# Reading a minibinder interface on a thioredoxin-like fold

The target is a thioredoxin-like fold domain-containing protein from Eubacteriales.

Target sequence: MAFIKINSILKKRGQNEVRIIPAAVNGARIKVLVGSCAHCAKLRDNVVAAMKQANIPETELETISDLVKITRMGIITTPALIVDGKLLCCGKVLSVEELLPLLKQNSEPKAE

Starting 83-residue minibinder: SDKKVAREILRNIRIIDDNLEMMLHMSESETMKLLDIYFNLFIEQARKKMKSKKKRRKMIKKIRKKKKIIKKKYRKLHKKKNS

Here is the predicted structure of the unmutated complex.
Amino acid sequence: MAFIKINSILKKRGQNEVRIIPAAVNGARIKVLVGSCAHCAKLRDNVVAAMKQANIPETELETISDLVKITRMGIITTPALIVDGKLLCCGKVLSVEELLPLLKQNSEPKAE
Amino acid sequence: SDKKVAREILRNIRIIDDNLEMMLHMSESETMKLLDIYFNLFIEQARKKMKSKKKRRKMIKKIRKKKKIIKKKYRKLHKKKNS
Repeated sequence: MAFIKINSILKKRGQNEVRIIPAAVNGARIKVLVGSCAHCAKLRDNVVAAMKQANIPETELETISDLVKITRMGIITTPALIVDGKLLCCGKVLSVEELLPLLKQNSEPKAE
Repeated sequence: SDKKVAREILRNIRIIDDNLEMMLHMSESETMKLLDIYFNLFIEQARKKMKSKKKRRKMIKKIRKKKKIIKKKYRKLHKKKNS
């Protein structure tokens, strides 16, 4: 079993070092990690809306609610957003406007 | 080495301890489940990766003690947020 590394976004003084989470590289490119709270549903809904606006196919999204899977990724809060193996948001809800550039960074659009 | 394994486990526990306030956005029951899963994983890592039986036993005892302290600290923070 690989050693678990806990990942945190909290950076002092605005440093933005976004590291690839190896356990999150497989599967769908966009991962929304959810618990049972209203913030989780809101983030997921905003991600879906942002994906539709950006013409990103539904097949690129995976919703993860299994706490064992979440801990394997080293995530300590929900909701969380992982795109291309990078943890971009945890513990808060992002608007559709905030999500659009994050979802497009490394995406390659697929034909309809 | 046993020292590297112990260091990594303690580092992870410190990150949890330092970020308990961020975890207040989740429900108490969900947070307690998450903490249980993480601390069980730390115990399993000690069991699987530490070679010295004496060091392994001591580390598992320490992990359990830190779990109790962190859960107590979280409950205090959660109570303050809700008051």

The site includes the target's N-terminal loop (F3, I4, I6), a helix (L67 to R72) and the following loop (I75 to P79), which mixes nonpolar side chains with exposed backbone. The binder meets it with helices 1 and 2 and their connecting loop.

However plausible they seem, all structures and binding effects here are predictions, not measurements. Each design is made from, and compared with, the best so far: the incumbent.

## R11E

What does reversing a charge on helix 1 with R11E do?

Result: Predicted binding is essentially unchanged. R11 only grazes target K5, and E11 has no lasting contact, so this charge seems peripheral. The starting design remains the incumbent.

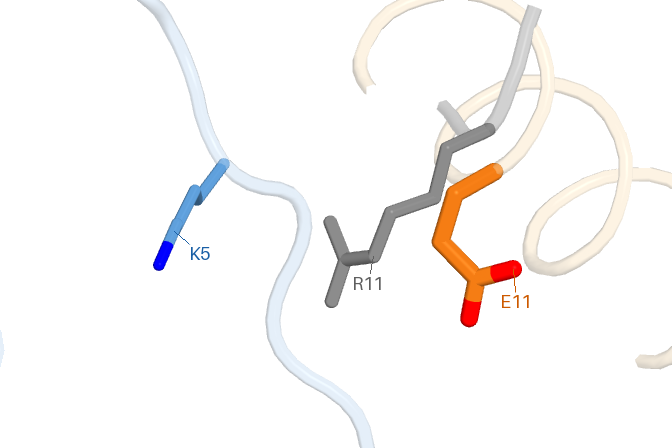
R11E beside target K5, with the old side chain gray, the new one orange and target residues blue. Each close-up shows one of several predicted models, with close polar atoms joined by dashes; some don't hold up in repeat predictions, and the text doesn't count them.

## Q45M

How does Q45M, replacing an amide with a nonpolar chain on helix 2, fare?

Result: It is predicted to weaken binding. Q45 rests against target F3, while M45 reaches both F3 and I4. The added contact does not explain the loss.

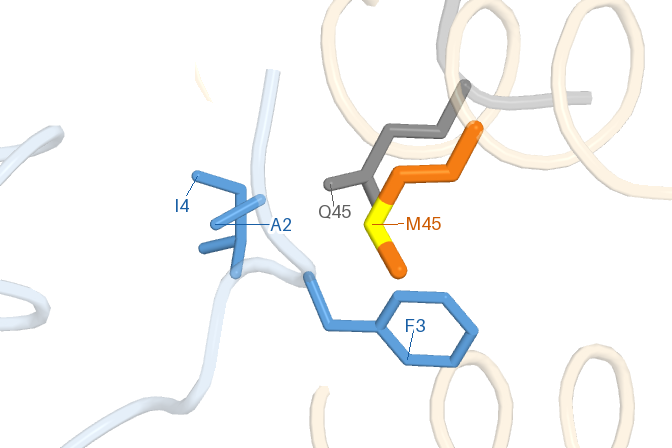
Q45M with target A2, F3 and I4.

## N19V

What follows when N19V puts valine in helix 1?

Result: Weaker binding is predicted. Valine keeps asparagine's contact with target I76 and adds L10. Binder H25 and F42 gain contacts too, but M22 leaves target T77. That rearrangement, or valine's modest helix propensity, may outweigh the gains.

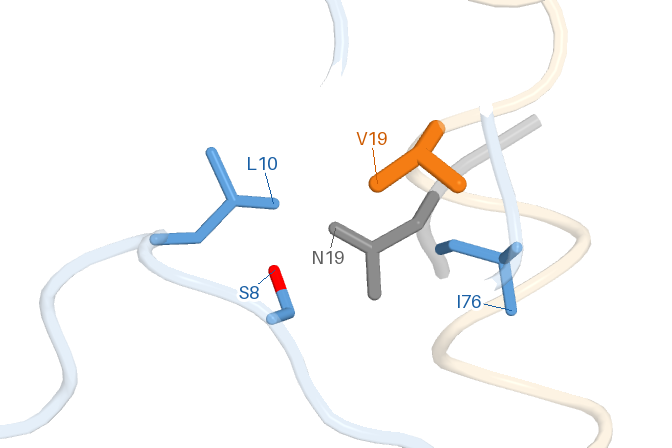
N19V with target S8, L10 and I76.

## Y38H

What happens when Y38H puts a smaller ring on helix 2?

Result: The substitution is predicted to strengthen binding, and this design becomes the incumbent. Tyrosine spreads across target I4, I6, T71 and G74 to I76, hydrogen bonding to the T71 and I75 backbone. Histidine touches just T71 and I76, and bonds to the I76 backbone.

Nearby, binder M23 replaces N19 against target I76, H25 meets target H39, and L34 moves from target T71 to T77. The compact ring plausibly lets its neighbours settle better around the target loop.

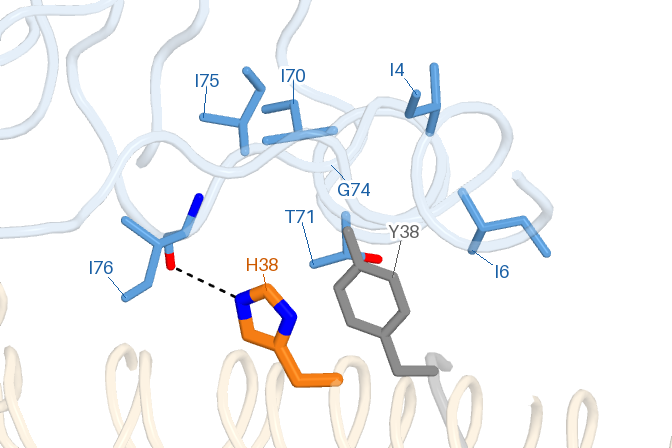
Y38H with target I4, I6, T71, I75 and I76.

## I37P

With H38 carried forward, what does I37P do in helix 2?

Result: It is predicted to weaken binding greatly. I37 covers target L67, V68 and T71, whereas the proline design cannot be placed reliably. Proline lacks a backbone amide hydrogen and probably disrupts the helix.

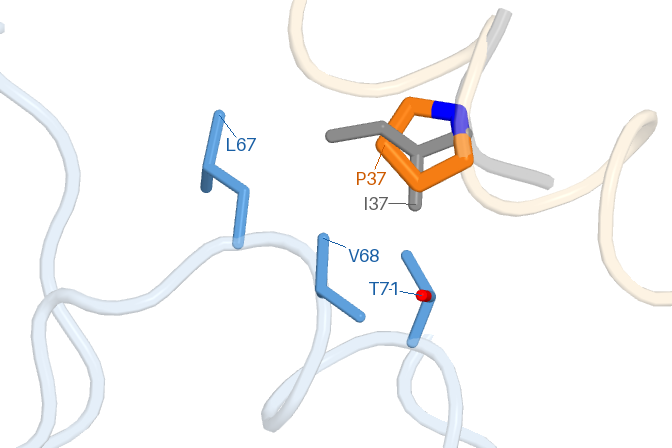
I37P laid onto the earlier design's pose, with target L67, V68 and T71.

## L34V

What comes of shortening a helix 2 side chain with L34V?

Result: Predicted binding weakens sharply. L34 lies against target T77; valine touches target L67 instead, and binder H38 loses its hydrogen bond. Valine may lack the reach to hold the target loop.

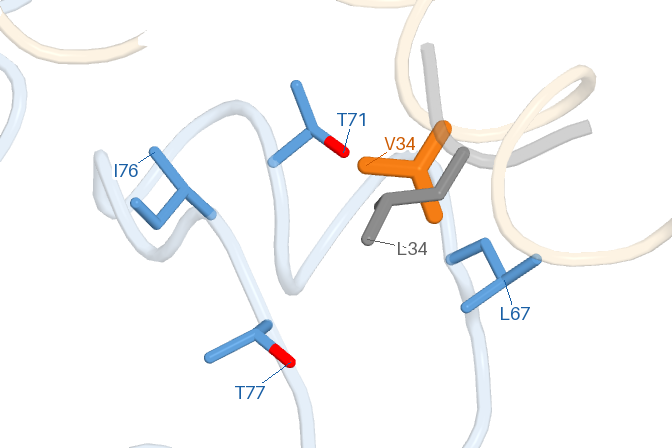
L34V with target L67, T71, I76 and T77.

## L34R

And L34R, a long, charged chain at the same position?

Result: This too is predicted to weaken binding greatly. Contact moves from target T77 to T78, and target I76 loses both binder M23 and the bond from H38. Length alone apparently cannot replace leucine's nonpolar shape.

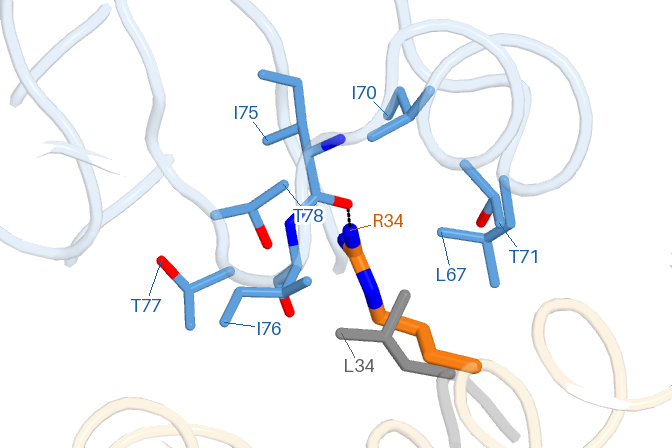
L34R with target I76, T77 and T78.

## H25F

How does H25F, exchanging rings in the binder's loop, compare?

Result: The exchange is predicted to weaken binding. H25 touches target C37, H39, P79 and G91 and hydrogen bonds to the T78 backbone. Phenylalanine trades C37 for target K92 and V93 but cannot form that bond, and H38's bond disappears too. Polar anchoring seems worth more here than extra surface.

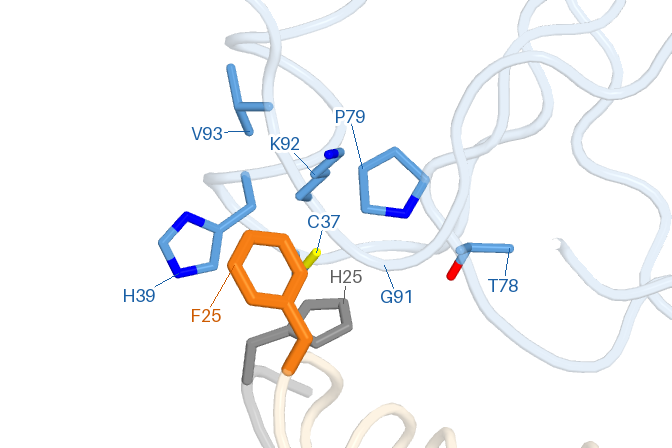
H25F with target C37, H39, T78, P79 and G91 to V93.

## E44L

What does removing a helix 2 charge with E44L do?

Result: Much weaker binding is predicted. E44 forms a salt bridge with target R72, while leucine finds no stable partner, and binder H38 loses hold of target I76. The charge pair probably helps position the helix.

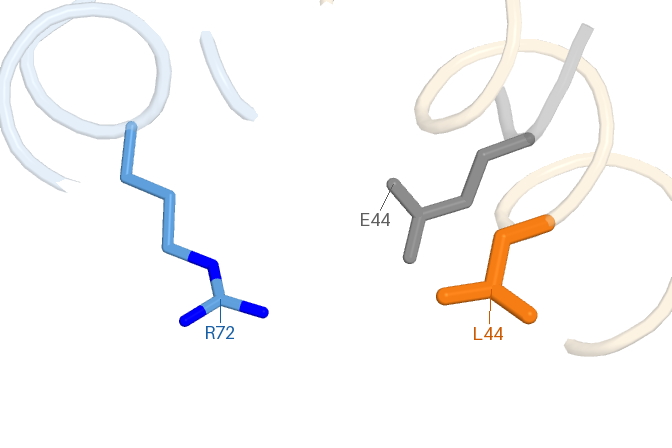
E44L with target R72.

## N19W

Suppose N19W brings a large ring to helix 1: what then?

Result: It is predicted to weaken binding severely. In this incumbent N19 only brushes target I76. Tryptophan presses against it, but H38's bond and L34's contact with target T77 vanish. As with valine, more packing here seems to disturb neighbours.

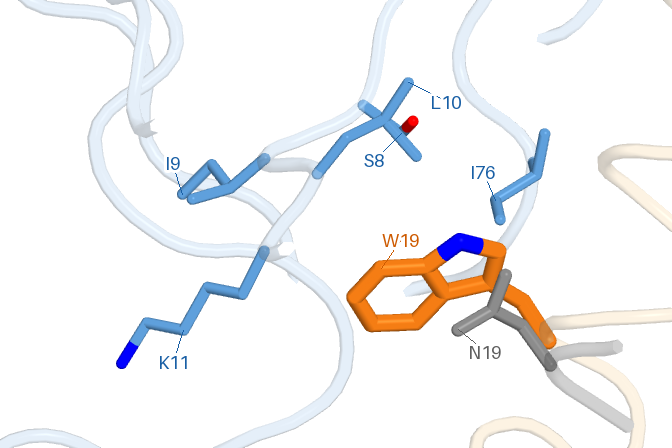
N19W with target S8 to K11 and I76.

## I37N

How does helix 2 respond to the polar substitution I37N?

Result: Predicted binding falls steeply. Of isoleucine's target partners, L67, V68 and T71, asparagine keeps only T71. A small amide is presumably a poor cover for this largely hydrophobic patch.

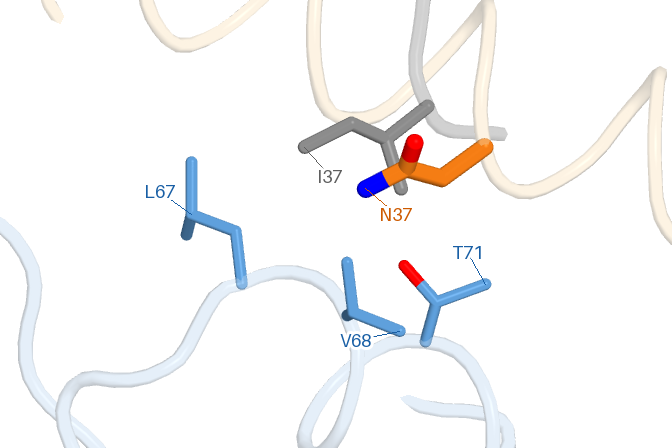
I37N with target L67, V68 and T71.

## M22Y

What if M22Y swaps a flexible helix 1 side chain for a ring?

Result: The swap is predicted to weaken binding greatly. M22 nestles against target T77 and C90; tyrosine leaves both for target L10, and H38's bond is lost. The rigid ring may not fit where methionine bends.

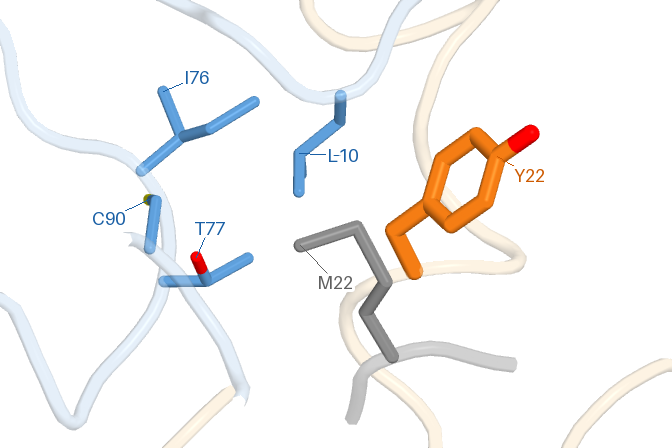
M22Y with target L10, I76, T77 and C90.

## L34Q

Where does L34Q, an uncharged amide on helix 2, leave the design?

Result: Far weaker binding is expected. Glutamine hydrogen bonds to the target's I75 backbone but gives up T77. H38 keeps its bond this time, which suggests that leucine's own fit matters.

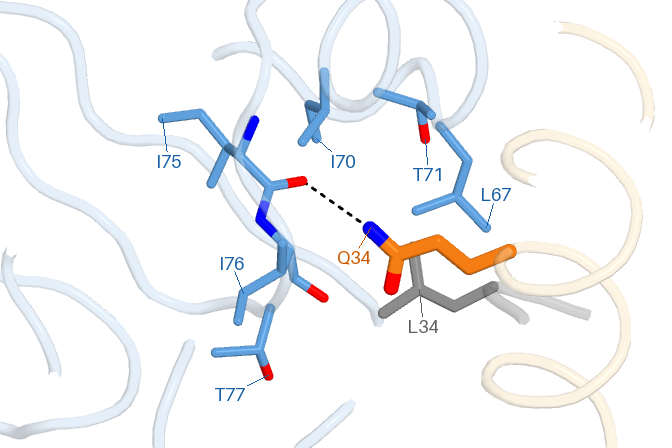
L34Q with target I75, I76 and T77.

## F42Y

What difference does the hydroxyl added by F42Y make on helix 2?

Result: It is predicted to weaken binding sharply. F42 has no persistent target contact, and Y42 merely skims target I6, so direct contacts explain little. The effect may be indirect: H38's bond switches from target I76 to I75, and binder L41 leaves target R72.

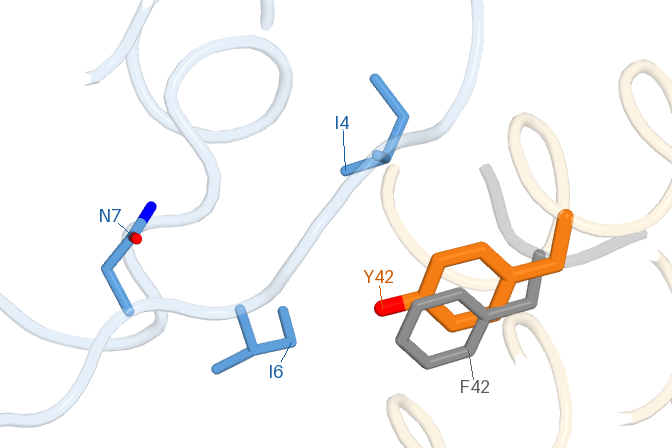
F42Y with target I4, I6 and N7.

## L41N

What about L41N, a polar residue of similar size on helix 2?

Result: Modelled binding weakens. L41 leans on target R72, whereas asparagine touches target I4 and hydrogen bonds to T71. The new bond may not repay the cost of taking an amide out of water.

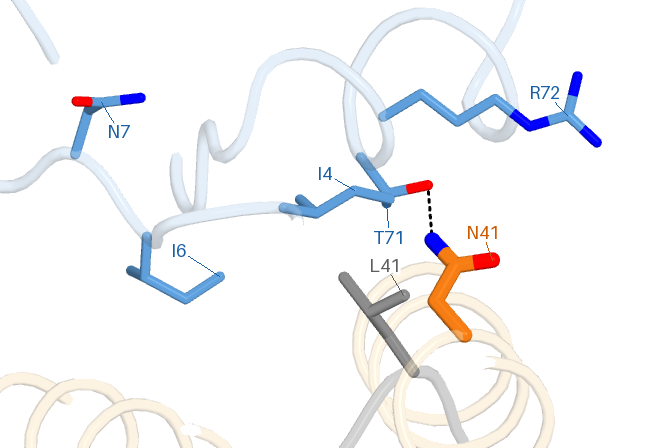
L41N with target I4, T71 and R72.

## M22Q

M22Q keeps a flexible chain on helix 1 but makes it polar. What follows?

Result: A large loss of binding is predicted. Glutamine keeps target C90, trades T77 for I76, and bonds to the G74 and I76 backbone. The binder shifts, separating its E8, E30 and E44 from target F3, S36 and R72, respectively. The local bonds apparently come at the wider interface's expense.

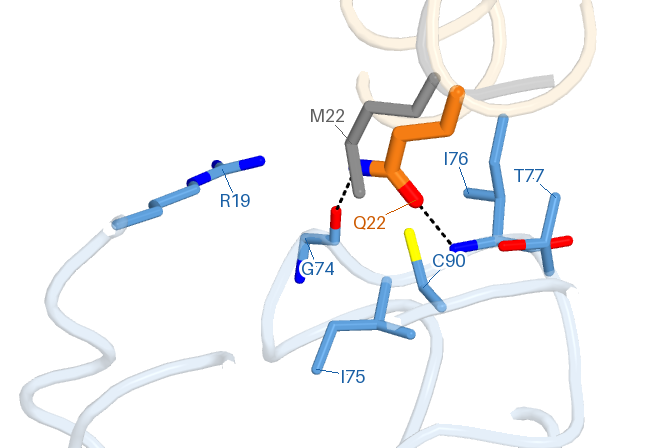
M22Q, with the old binder laid onto the new pose, near target G74, I76, T77 and C90.

## I15L

What does moving a side-chain branch with I15L do on helix 1?

Result: It is predicted to weaken binding. I15 lightly touches target I76, while leucine settles on target I6. Binder R11 also comes near target R19, so charge repulsion may contribute.

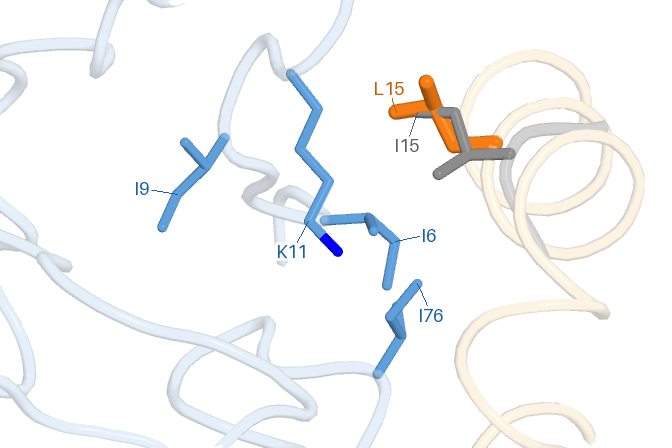
I15L with target I6, I9, K11 and I76.

## Q45M with H38

How does Q45M on helix 2 fare in the incumbent carrying H38?

Result: Here it is predicted to strengthen binding, and it is kept. Q45 has no regular contact in this background; methionine reaches target I4, and binder L41 gains target T71. Y38 covers I4 in the starting design but H38 does not, so methionine may now fill a vacancy, which would explain the opposite outcomes.

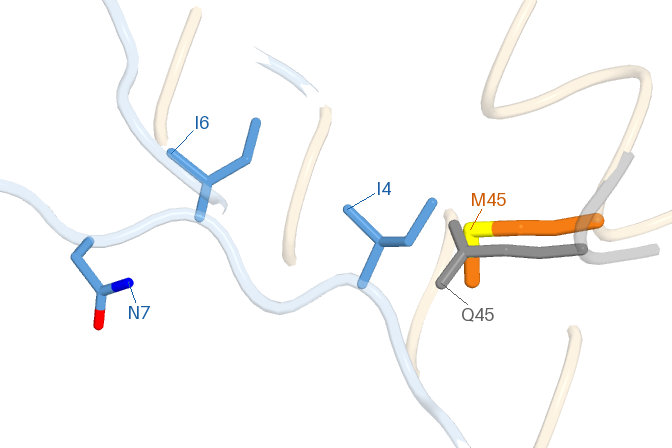
Q45M with target I4, I6 and N7.

## What this target wants

The best design is Y38H+Q45M, predicted to bind far more strongly than the start, with a confidently modelled interface.

Final sequence: SDKKVAREILRNIRIIDDNLEMMLHMSESETMKLLDIHFNLFIEMARKKMKSKKKRRKMIKKIRKKKKIIKKKYRKLHKKKNS

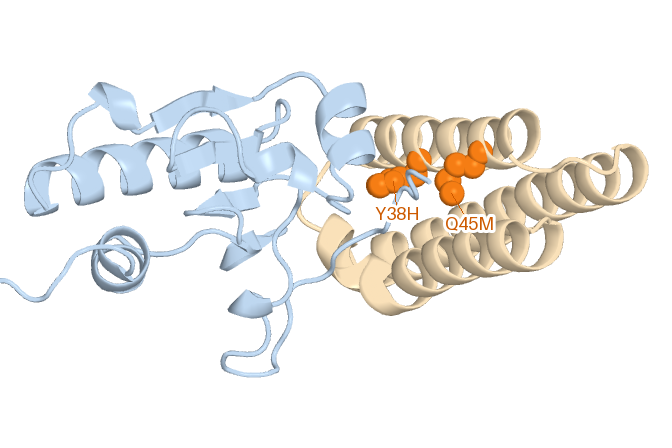
The final complex, with the target pale blue, the binder pale orange and Y38H+Q45M as orange spheres.

Around the target's I76 to P79 loop, the predictions favor histidines at binder positions 38 and 25, bonding to the I76 and T78 backbone, with nonpolar M22 and L34 against T77. Along the target helix they favor hydrophobic I37 and L41, plus acidic E44 opposite target R72. At the target's N-terminal loop they favor M45 against I4 when H38 is present; binder N12, never varied, keeps its backbone bonds there.

They disfavor proline at 37, polar amides at 22, 34, 37 and 41, added rings at 19 and 22, and even the conservative L34V, F42Y and I15L. Many of these designs gain a contact while losing others, often H38's bond, so judge each substitution across the whole interface and in its current background.